# Reading a Nanobody Interface on a Bacteroidales Glycosyltransferase

The target is a glycosyltransferase family 4 protein from Bacteroidales, possibly one domain of it.

Target, numbered along the chain shown: MIEGVGFSSKSEVLYLGVRKKKIVNPNLKKTLDIPKGVVVLTTIGFNIRIKGFDILVKSIQSLMDSNRLKNDIIVLVIGISENSEDSNSLRQLIAEAGLNRKIMSLGIRNDINDILNISDIYLQPSRTEGLSLSIMEALNYSLPVIGTRVGGIPEIVHEGENGYLFEKENVEELSDRIEILVNNREVREMMGRKSKVISSRFTLANGVEKLASIYHQTN

Starting nanobody, numbered the same way: QVQLVESGGGLVQAGDSLTLSCAASGRTFRIQSMGWFRQHPGKEREFVASIIWSDGSTYYADSVKGRFTISRDDVKNMVYLQMNSLKPEDTAVYYCAAAYLKLAVEEAKYYVYWGQGTQVTVSS

Predicted complex (target, then binder):
């Protein structure tokens, strides 16, 4: 579950409220039938086009087709309502790519903390983004992040330090970044530690100052 | 796939200077930093120097600080190690290495690509 306030103009205040929650289900991998040794990639978003889940599906397909990964993967997609047109479209995209066994759309969840706790890499392939609360929460769970060079993402994803940036729509770049982190555990663990350091800089007080700055720029 | 090829090794006298070169080819856009390691006979590789590709920041092992200089050429994808005031203790196989991290790391486990090595021998 992402802690925060979901208003458009007040979403920037959510820097203040993002914090790590207690882990409730220590057996979540077993519940989701995720084998040991599988690298778990997670992305959170409410809309396929805005959050770039179509680009993500294509990138995973490219990785499977080219057999470049040294480790098996599972991708968890959270936030697309199960009764929505987007849910049907996402299921169709996954099936057409032959990825039913690699990409799990879990719908809207209230256990985001448990999901991030079992994750190894966070993905944000958005075409547009303000300041992402989902990335901030992922940083708090010590996850390396691969995100697009759009909006506020470059402010909290520092290329080569806590993750990678790629150009929106660029399937090949996303695949390359995923390959690096999936194949190199030492790299992703070091980047995860840097993510945690970055997350500590966004306290409630620092978040208020950041929101005020952004608000004045957009008004 | 990134390939690294070292050159410039050889036999020199104590007090001499020598420049090692490392050419990177292939999918080099993934490289965030490069470094030099060396391996004395019967020992593990030890860190010599590293450079952050994007900003040129450099880092050195204490044993070479002040004598060795690492530099880069972004356009040619080259990294250099200028070794001055060489000592017999600098005798080793020198390896170029590349990492996916934009961080000053001295441990070999963070370097993903390695050259074949070039021998440097410093006679007394």
């Amino acid at each position: 579950m992402i802690e925060g306030v979901g208003f458009s103009s007040k979403s920037e205040v959510l820097y203040l409220g993002v914090r790590k929650k207690k882990i409730v289900n220590p057996n979540l991998k077993k519940t989701l039938d995720i084998p040991k040794g599988v690298v778990v990639l997670t992305t959170i978003g409410f809309n396929i086009r805005i959050k770039g889940f179509d680009i993500l599906v294509k990138s995973i397909q490219s990785l499977m087709d080219s057999n470049r990964l040294k480790n098996d993967i599972i991708v968890l997609v959270i936030g697309i309502s199960e009764n929505s047109e987007d849910s049907n479209s996402l299921r169709q995209l996954i099936a057409e790519a032959g990825l039913n066994r690699k990409i799990m759309s879990l719908g809207i969840r209230n256990d985001i903390n448990d999901i991030l706790n079992i994750s190894d890499i966070y993905l944000q392939p958005s075409r547009t983004e303000g300041l992402s609360l989902s990335i901030m929460e992922a940083l708090n769970y010590s996850l390396p992040v691969i995100g697009t060079r759009v909006g506020g993402i470059p402010e909290i994803v520092h290329e080569g330090e806590n993750g990678y940036l790629f150009e929106k729509e660029n399937v090949e770049e996303l695949s390359d970044r995923i390959e690096i982190l999936v194949n190199n555990r030492e790299v992703r663990e070091m980047m995860g530690r840097k993510s945690k350091v970055i997350s500590s800089r966004f306290t409630l007080a620092n978040g208020v100052e950041k929101l005020a700055s952004i608000y004045h720029q957009t008004n | 796939q990134v390939q690294l090829v070292e050159s410039g090794g050889g036999l020199v006298q104590a007090g001499d200077s020598l420049t090692l070169s490392c050419a990177a080819s292939g999918r080099t856009f993934r490289i965030q930093s490069m470094g030099w390691f060396r391996q004395h006979p019967g020992k593990e590789r030890e860190f010599v120097a590293s450079i952050i590709w994007s900003d040129g920041s450099t880092y050195y092992a204490d044993s070479v600080k002040g004598r060795f200089t690492i530099s880069r050429d972004d356009v040619k994808n080259m990294v250099y190690l200028q070794m001055n005031s060489l000592k017999p203790e600098d005798t080793a196989v020198y390896y170029c290495a590349a990492a996916y991290l934009k961080l000053a790391v001295e441990e070999a486990k963070y370097y993903v690509y390695w050259g074949q090595g070039t021998q440097v021998t410093v006679s007394s």

The structures and the binding outcomes are all computed predictions; nothing here is measured.

## 1. R27G/Y110D

The starting nanobody is the first incumbent. In its CDR1, R27 forms a salt bridge with target D176 but also sits near target R68, a like charge. In CDR3, Y110 packs against target E186 and M190 and hydrogen-bonds to R193. Give a verdict on R27G/Y110D: tighter, looser, or same binding?

Result: Looser, by a wide predicted margin. The incumbent stays. The model finds no dependable placement for either new residue, so there are no new contacts to read. A likely factor is that D110 brings a negative charge towards E186 and gives up the aromatic ring, but the pair is not separated.

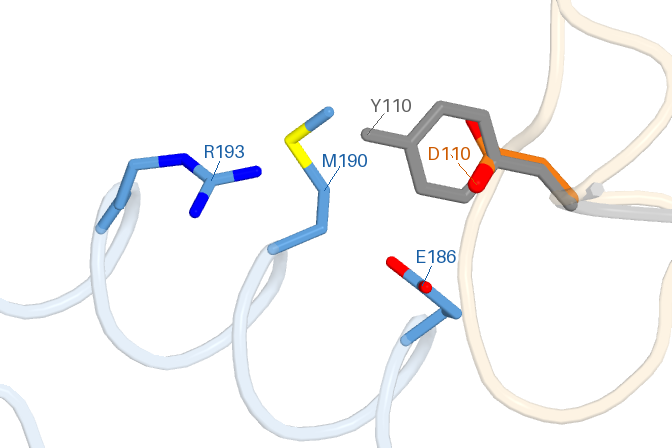
Y110D modelled onto the incumbent's pose, old side chain gray, new one orange, and target residues E186, M190 and R193 blue. Here and below, any dashes link polar atoms that lie close in one sampled model; the text counts only contacts that most of the models share.

## 2. L101F/K102Y

Both substitutions fall in CDR3. L101 packs on V187, M190 and M191, a greasy patch of target helix. K102 lies against G160 in a target loop, and the two backbones share a hydrogen bond. Can you tell me, please, whether predicted binding to the target gets worse or better with L101F/K102Y?

Result: Worse, most likely, and by a lot. The mutant is dropped. Its interface cannot be placed with confidence, so the new contacts are unknown. One plausible cost is the loss of lysine's positive charge beside a loop that carries E159 and E161.

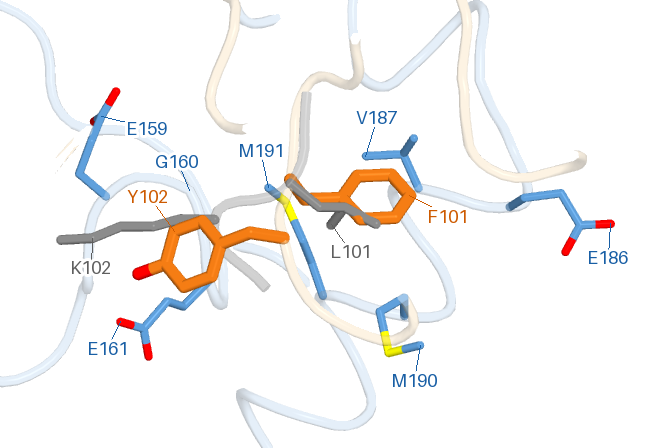
L101F and K102Y modelled onto the incumbent's pose, with target residues including G160, V187, M190 and M191.

## 3. F29H/L101F

Now L101F returns with a different partner. F29, in CDR1, packs on target D176; L101 still covers V187, M190 and M191. Would you expect F29H/L101F to destabilise the binder–target complex?

Result: Yes, the complex is likely destabilised, plainly though not drastically. The incumbent holds. H29 keeps its contact with D176 and adds a hydrogen bond to it, and R30 now also rests on D176. F101 keeps M190 and M191, loses V187 and reaches G160. Perhaps the bulky, stiff ring suits this patch less well than leucine, although F29H could share the blame.

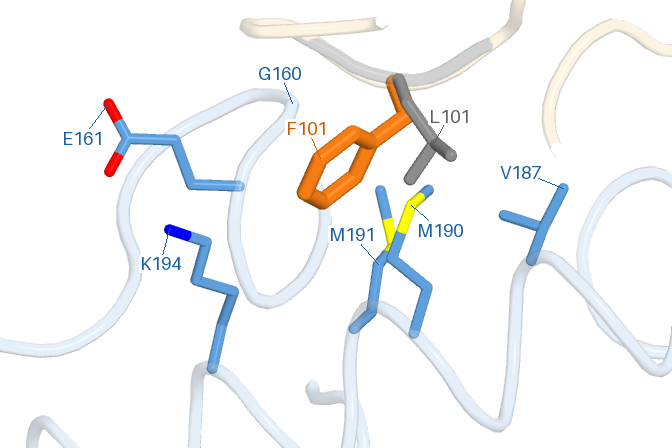
L101F beside target residues G160, V187, M190 and M191.

## 4. Y100R/L101I

Next door in CDR3, Y100 packs on I180, N184 and V187, while its backbone hydrogen-bonds to Y164 on a target strand. L101 is as before. Is Y100R/L101I tolerated without loss of predicted affinity?

Result: No, affinity is predicted to be lost, and heavily. The incumbent remains. The modelled interface is too uncertain to yield contacts. Arginine would swap an aromatic ring for a positive charge beside the apolar I180 and V187, a reasonable suspect. L101I is a much milder change, but nothing here tests it alone.

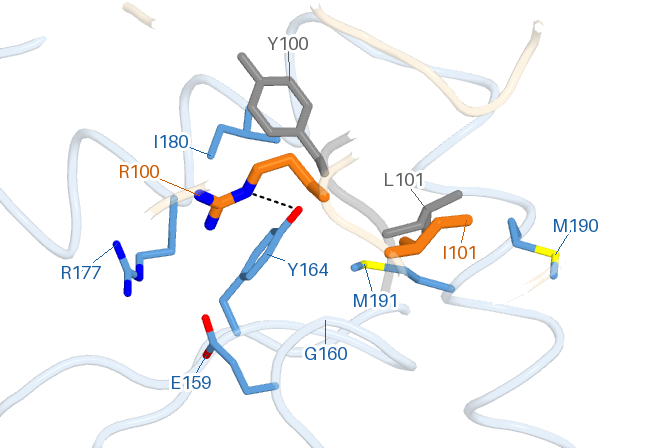
Y100R and L101I near target residues including Y164, I180, M190 and M191.

## 5. R27N/R30S/L101M

Three substitutions arrive together. R27 has its salt bridge with D176 and its uneasy neighbour R68. R30, also in CDR1, forms a salt bridge with E179 and packs on I180. L101 covers V187, M190 and M191. Would you expect R27N/R30S/L101M to help this binder engage the target?

Result: Yes, it should help, according to the prediction. This mutant becomes the incumbent. N27 makes no steady contact, S30 hydrogen-bonds to R177, and M101 covers the same three residues as leucine did. F29 lets go of D176, and Y100 of V187. Two salt bridges vanish, yet the outcome improves; relief from the R27–R68 repulsion may contribute, but the three changes cannot be ranked.

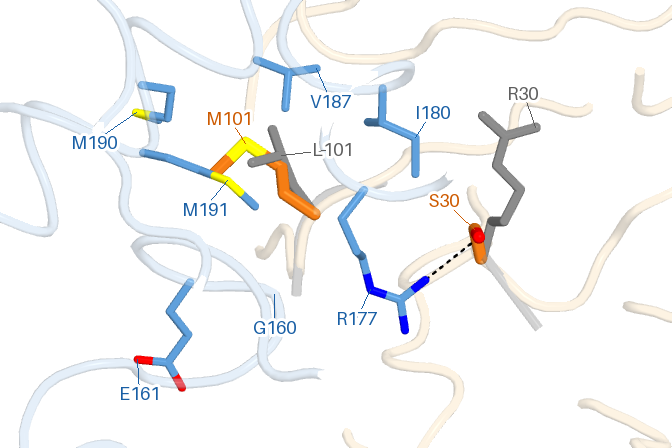
R30S and L101M with target residues including R177, I180, V187, M190 and M191.

## 6. F29Y/Y100R

In the new incumbent, F29 only grazes target R177. Y100 packs on I180 and N184 and keeps its backbone hydrogen bond to Y164. True or false: F29Y/Y100R would cost the binder some of its predicted binding to the target.

Result: True, binding is predicted to be lost, and a great deal of it. The incumbent is unchanged. Again the new side chains have no trustworthy placement. Y100R has now appeared in two badly weakened mutants with different partners, which fits the idea that a charge is unwelcome beside I180, without proving it.

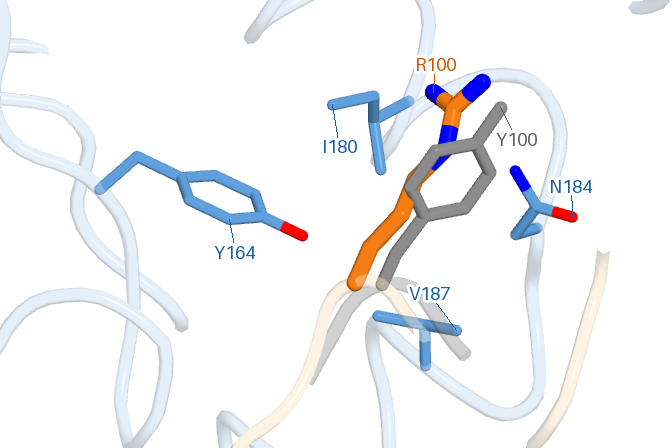
Y100R near target residues Y164, I180, N184 and V187.

## 7. F29V/A104E

F29 still has only its glancing touch on R177. A104, in CDR3, has no steady contact with the target. Give a verdict on F29V/A104E: tighter, looser, or same binding?

Result: Tighter, the model predicts, and this mutant is carried forward. Yet neither V29 nor E104 makes a steady contact with the target. The contacts do not explain the gain, and nothing shows which substitution matters.

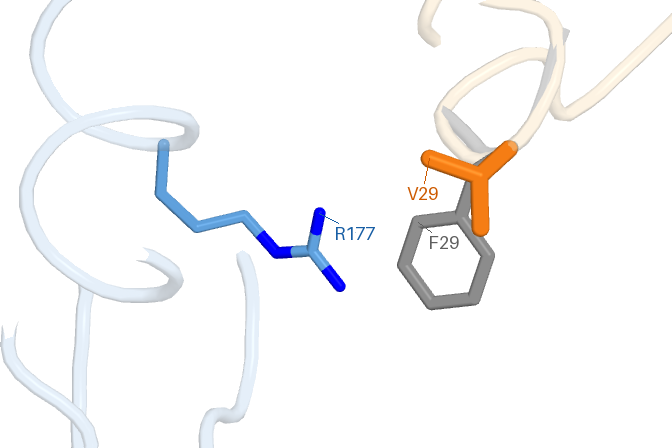
F29V with target residue R177.

## 8. Q32R/Y110D

Q32, in CDR1, hydrogen-bonds to E159 and packs on G160, both in a target loop. Y110 packs on E186 and M190 and hydrogen-bonds to R193. Can you tell me, please, whether predicted binding to the target gets worse or better with the Q32R/Y110D variant?

Result: Worse, most likely, and severely. The incumbent stays. No reliable contacts can be read for R32 or D110. On charge alone, arginine ought to get along with E159, so the acid placed near E186 looks the likelier problem. That is still an inference, since the two come as a pair.

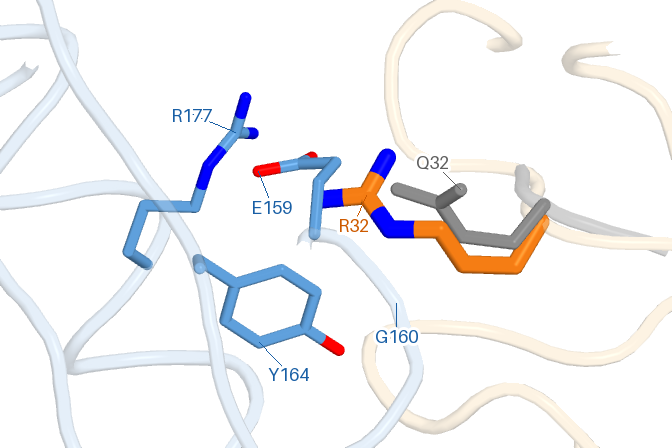
Q32R modelled onto the incumbent's pose, with target residues E159, G160, Y164 and R177.

## 9. S30F/E106Y

S30 offers a hydrogen bond to R177 on a target helix. E106, in CDR3, merely brushes M190. Would you expect S30F/E106Y to destabilise the binder–target complex?

Result: Yes, the complex is likely destabilised, and strongly. The mutant is set aside. F30 actually gains surface, packing on D176, R177 and I180, while Y106 has only a faint touch on K194. So more contact is not automatically better. Phenylalanine's side chain cannot hydrogen-bond, which may hurt among charged residues, though E106Y may matter too.

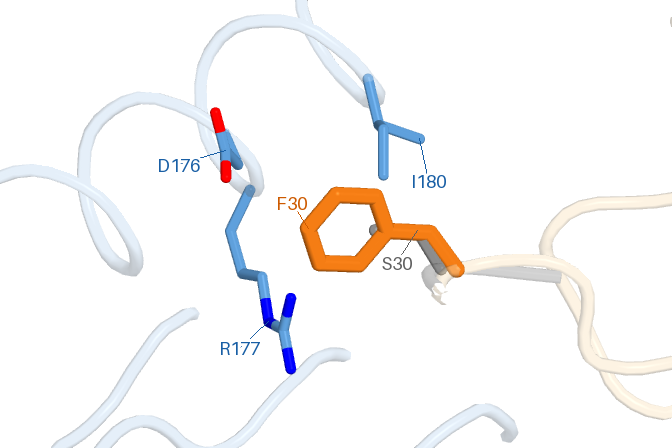
S30F against target residues D176, R177 and I180.

## 10. M101F/Y110D

M101 covers V187, M190 and M191, and Y110 holds E186, M190 and R193. Is M101F/Y110D tolerated without loss of predicted affinity?

Result: No, affinity is predicted to be lost, by a large margin. The incumbent survives. Neither new residue settles into a believable position. Y110D has now accompanied three heavy losses with three different partners, consistent with a poor fit for negative charge near E186. What F101 adds to the damage cannot be told.

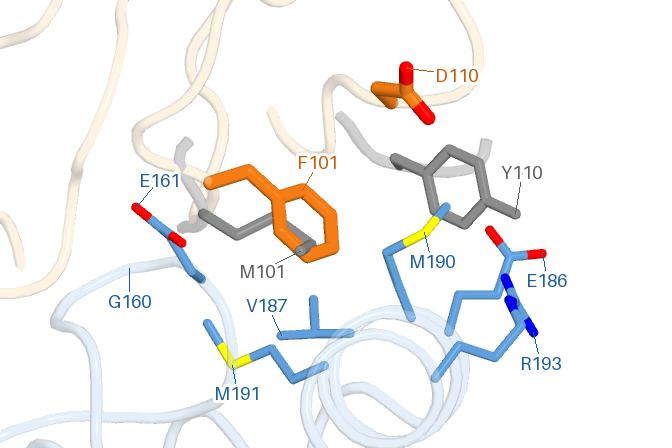
M101F and Y110D near target residues including E186, V187, M190, M191 and R193.

## 11. G56R/E107N

G56 sits in CDR2 and E107 in CDR3. Neither has a steady contact with the target. Would you expect G56R/E107N to help this binder engage the target?

Result: Yes, it should help, by prediction, and the mutant becomes the incumbent. R56 and N107 still make no steady contact themselves. Elsewhere in CDR3, L103 now packs on E161 and K194, and E104 on M190, while M101 gives up V187. These shifts accompany the gain, but the contacts do not show how either substitution would cause them.

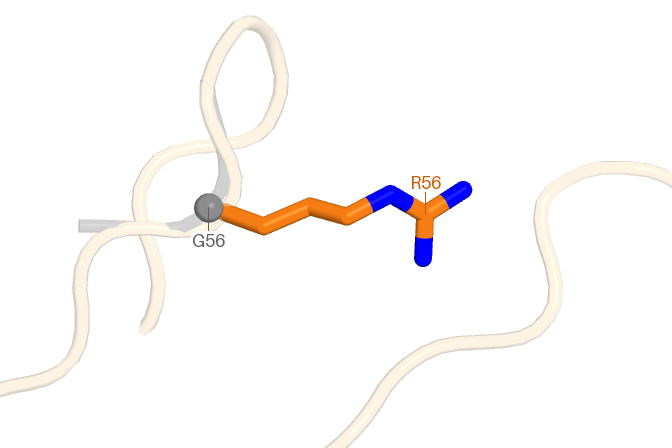
G56R, with no target residue close enough to be drawn.

## 12. I31L/M34N

I31 and M34 belong to CDR1, but neither steadily touches the target. True or false: I31L/M34N would cost the binder some of its predicted binding to the target.

Result: False; binding is predicted to be retained, about level with before. With no gain to show, the mutant is not carried forward. L31 and N34 are likewise out of steady contact, so little change at the interface is unsurprising.

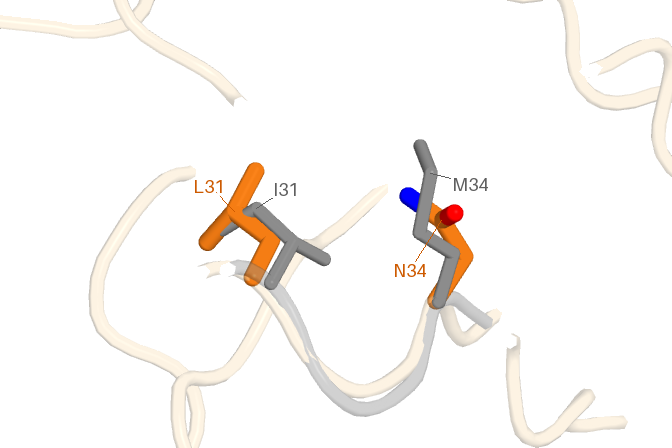
I31L and M34N, with no target residue close enough to be drawn.

## 13. N27L/E104D/Y110L

N27 barely reaches D176. E104 packs on M190. Y110 has its familiar trio of E186, M190 and R193. Give a verdict on N27L/E104D/Y110L: tighter, looser, or same binding?

Result: Looser, and by a wide predicted margin. The incumbent stays. L27 loses even the faint touch, while D104 keeps M190 and gains a salt bridge with K194. L110 packs on E186, V187 and M190, and M101 regains V187. What goes missing is the hydrogen bond to R193, which leucine cannot make; that may be the main cost, though three changes are mixed.

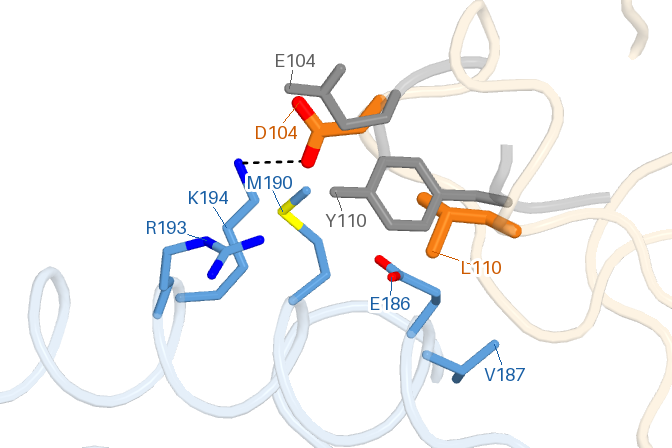
E104D and Y110L beside target residues E186, V187, M190, R193 and K194.

## 14. S30Y/W53V

S30 still has its hydrogen bond to R177. W53, in CDR2, makes no steady contact with the target. Can you tell me, please, whether predicted binding to the target gets worse or better with S30Y/W53V?

Result: Better, most likely, and the mutant is the new incumbent. Y30 packs on E173, D176, R177 and I180 and hydrogen-bonds to D176. V53 touches nothing steadily. Tyrosine pairs a broad ring with a polar hydroxyl, which plausibly suits this mixed helical surface, although W53V is not ruled out as a contributor.

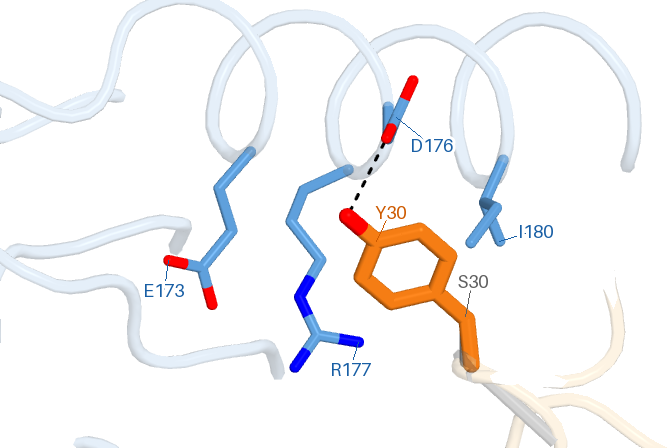
S30Y against target residues E173, D176, R177 and I180.

## 15. Y30R/M101Y

Y30 now spans E173, D176, R177 and I180, with its hydrogen bond to D176. M101 packs on V187, M190 and M191. Would you expect Y30R/M101Y to destabilise the binder–target complex?

Result: Yes, the complex is likely destabilised, and badly. The incumbent is kept. No contacts can be trusted for R30 or Y101. Replacing slim, flexible methionine with a bulky ring may be costly on this patch, but the loss of Y30 is tangled up with it.

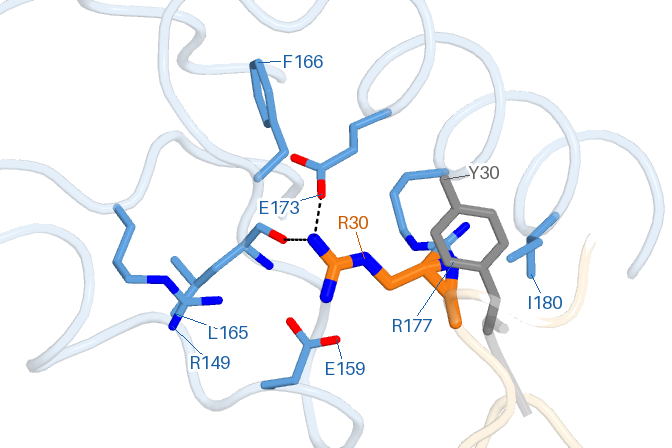
Y30R with target residues including E173, R177 and I180.

## 16. Y30Q/L103G/Y110F

Y30 keeps its broad set of contacts. L103 packs on E161 and K194. Y110 packs on E186 and M190 and hydrogen-bonds to R193. Is Y30Q/L103G/Y110F tolerated without loss of predicted affinity?

Result: No, affinity is predicted to be lost, and massively. The incumbent stays. Q30 hydrogen-bonds to R177 but packs only on I180. G103 scarcely meets G160. F110 keeps E186 and M190 but not R193, and K109 drops E186. E104 does gain a salt bridge with K194. The likely reason is the combined loss of side-chain surface and of the R193 hydrogen bond, with the shares unknown.

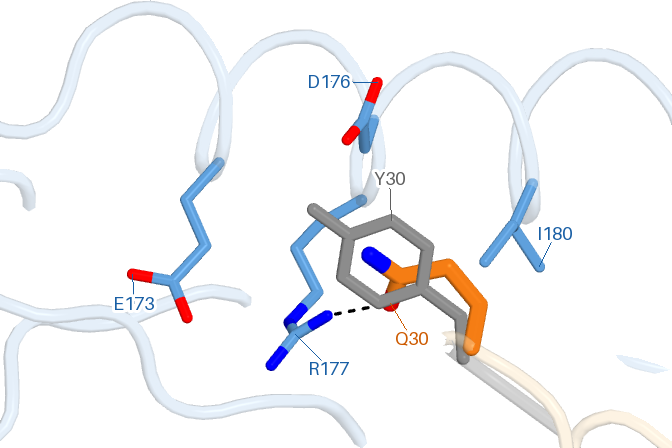
Y30Q near target residues E173, D176, R177 and I180.

## 17. Q32T/K102H

Q32 hydrogen-bonds to E159 and packs on G160. K102's side chain hydrogen-bonds to the backbone of E159, and its own backbone pairs with that of G160, which it also packs against. Would you expect Q32T/K102H to help this binder engage the target?

Result: No, it should hinder engagement, and greatly, by prediction. The incumbent is retained. T32 has no steady contact. H102 keeps all of lysine's contacts and adds packing and a hydrogen bond to E161, while K109 loses E186. The shorter threonine giving up E159 is the plainest candidate, though the exchange of lysine for histidine may also count.

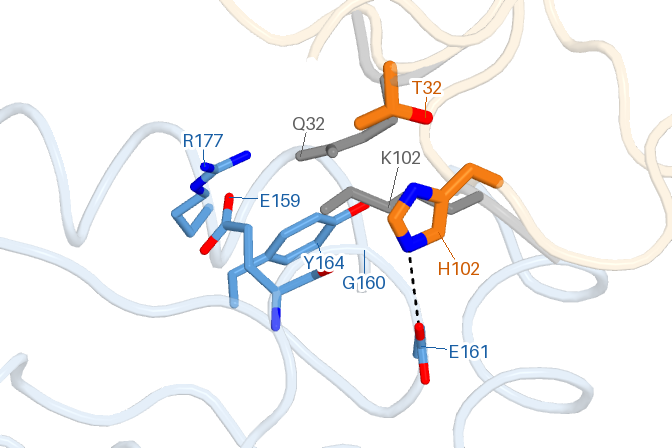
Q32T and K102H with target residues E159, G160, E161, Y164 and R177.

## The overall best

The S30Y/W53V mutant finishes as the best design, predicted to bind far better than the starting nanobody. Against that start it carries R27N, F29V, R30Y, W53V, G56R, L101M, A104E and E107N.

Final nanobody: QVQLVESGGGLVQAGDSLTLSCAASGNTVYIQSMGWFRQHPGKEREFVASIIVSDRSTYYADSVKGRFTISRDDVKNMVYLQMNSLKPEDTAVYYCAAAYMKLEVENAKYYVYWGQGTQVTVSS

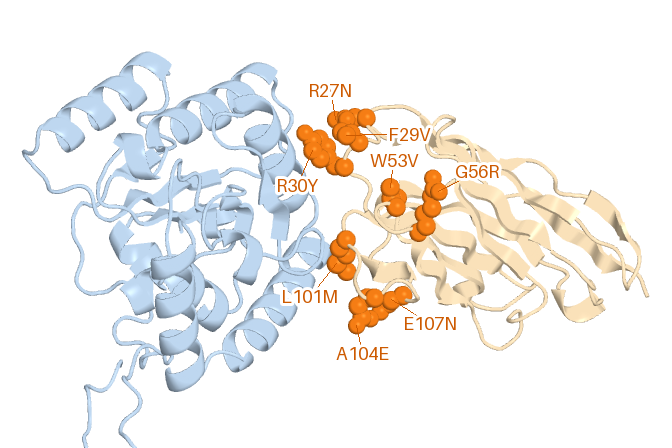
The whole final complex, target pale blue and binder pale orange, with side chains that differ from the start as orange spheres.

## What this target wants from a binder

The predictions favor a CDR3 that lays uncharged side chains on the target's helical patch while CDR1 handles its charged edge. At binder position 110, they favor tyrosine, with a ring for E186 and M190 and a hydroxyl for R193; aspartate, leucine and phenylalanine all appear only in much weaker mutants. At 101, flexible leucine or methionine suits V187, M190 and M191, while mutants with an aromatic residue there all do worse. At 100, tyrosine is favored beside I180, and arginine is best avoided.

At position 30, tyrosine looks best among E173, D176, R177 and I180. Serine serves in earlier incumbents, whereas phenylalanine, glutamine and a return to arginine all come with heavy losses. Near the E159–E161 loop, the safer choice is to keep Q32 and K102, and to keep L103 for its packing on E161 and K194.

Nearly all these substitutions are tested in company, so each preference is a lean, not a proof. Two habits are still worth taking away. A salt bridge is not sacred: R27 and R30 both lose theirs in a mutant predicted to improve. And positions without direct contact, such as 53, 56 and 107, can change in improving mutants for reasons the contacts do not reveal.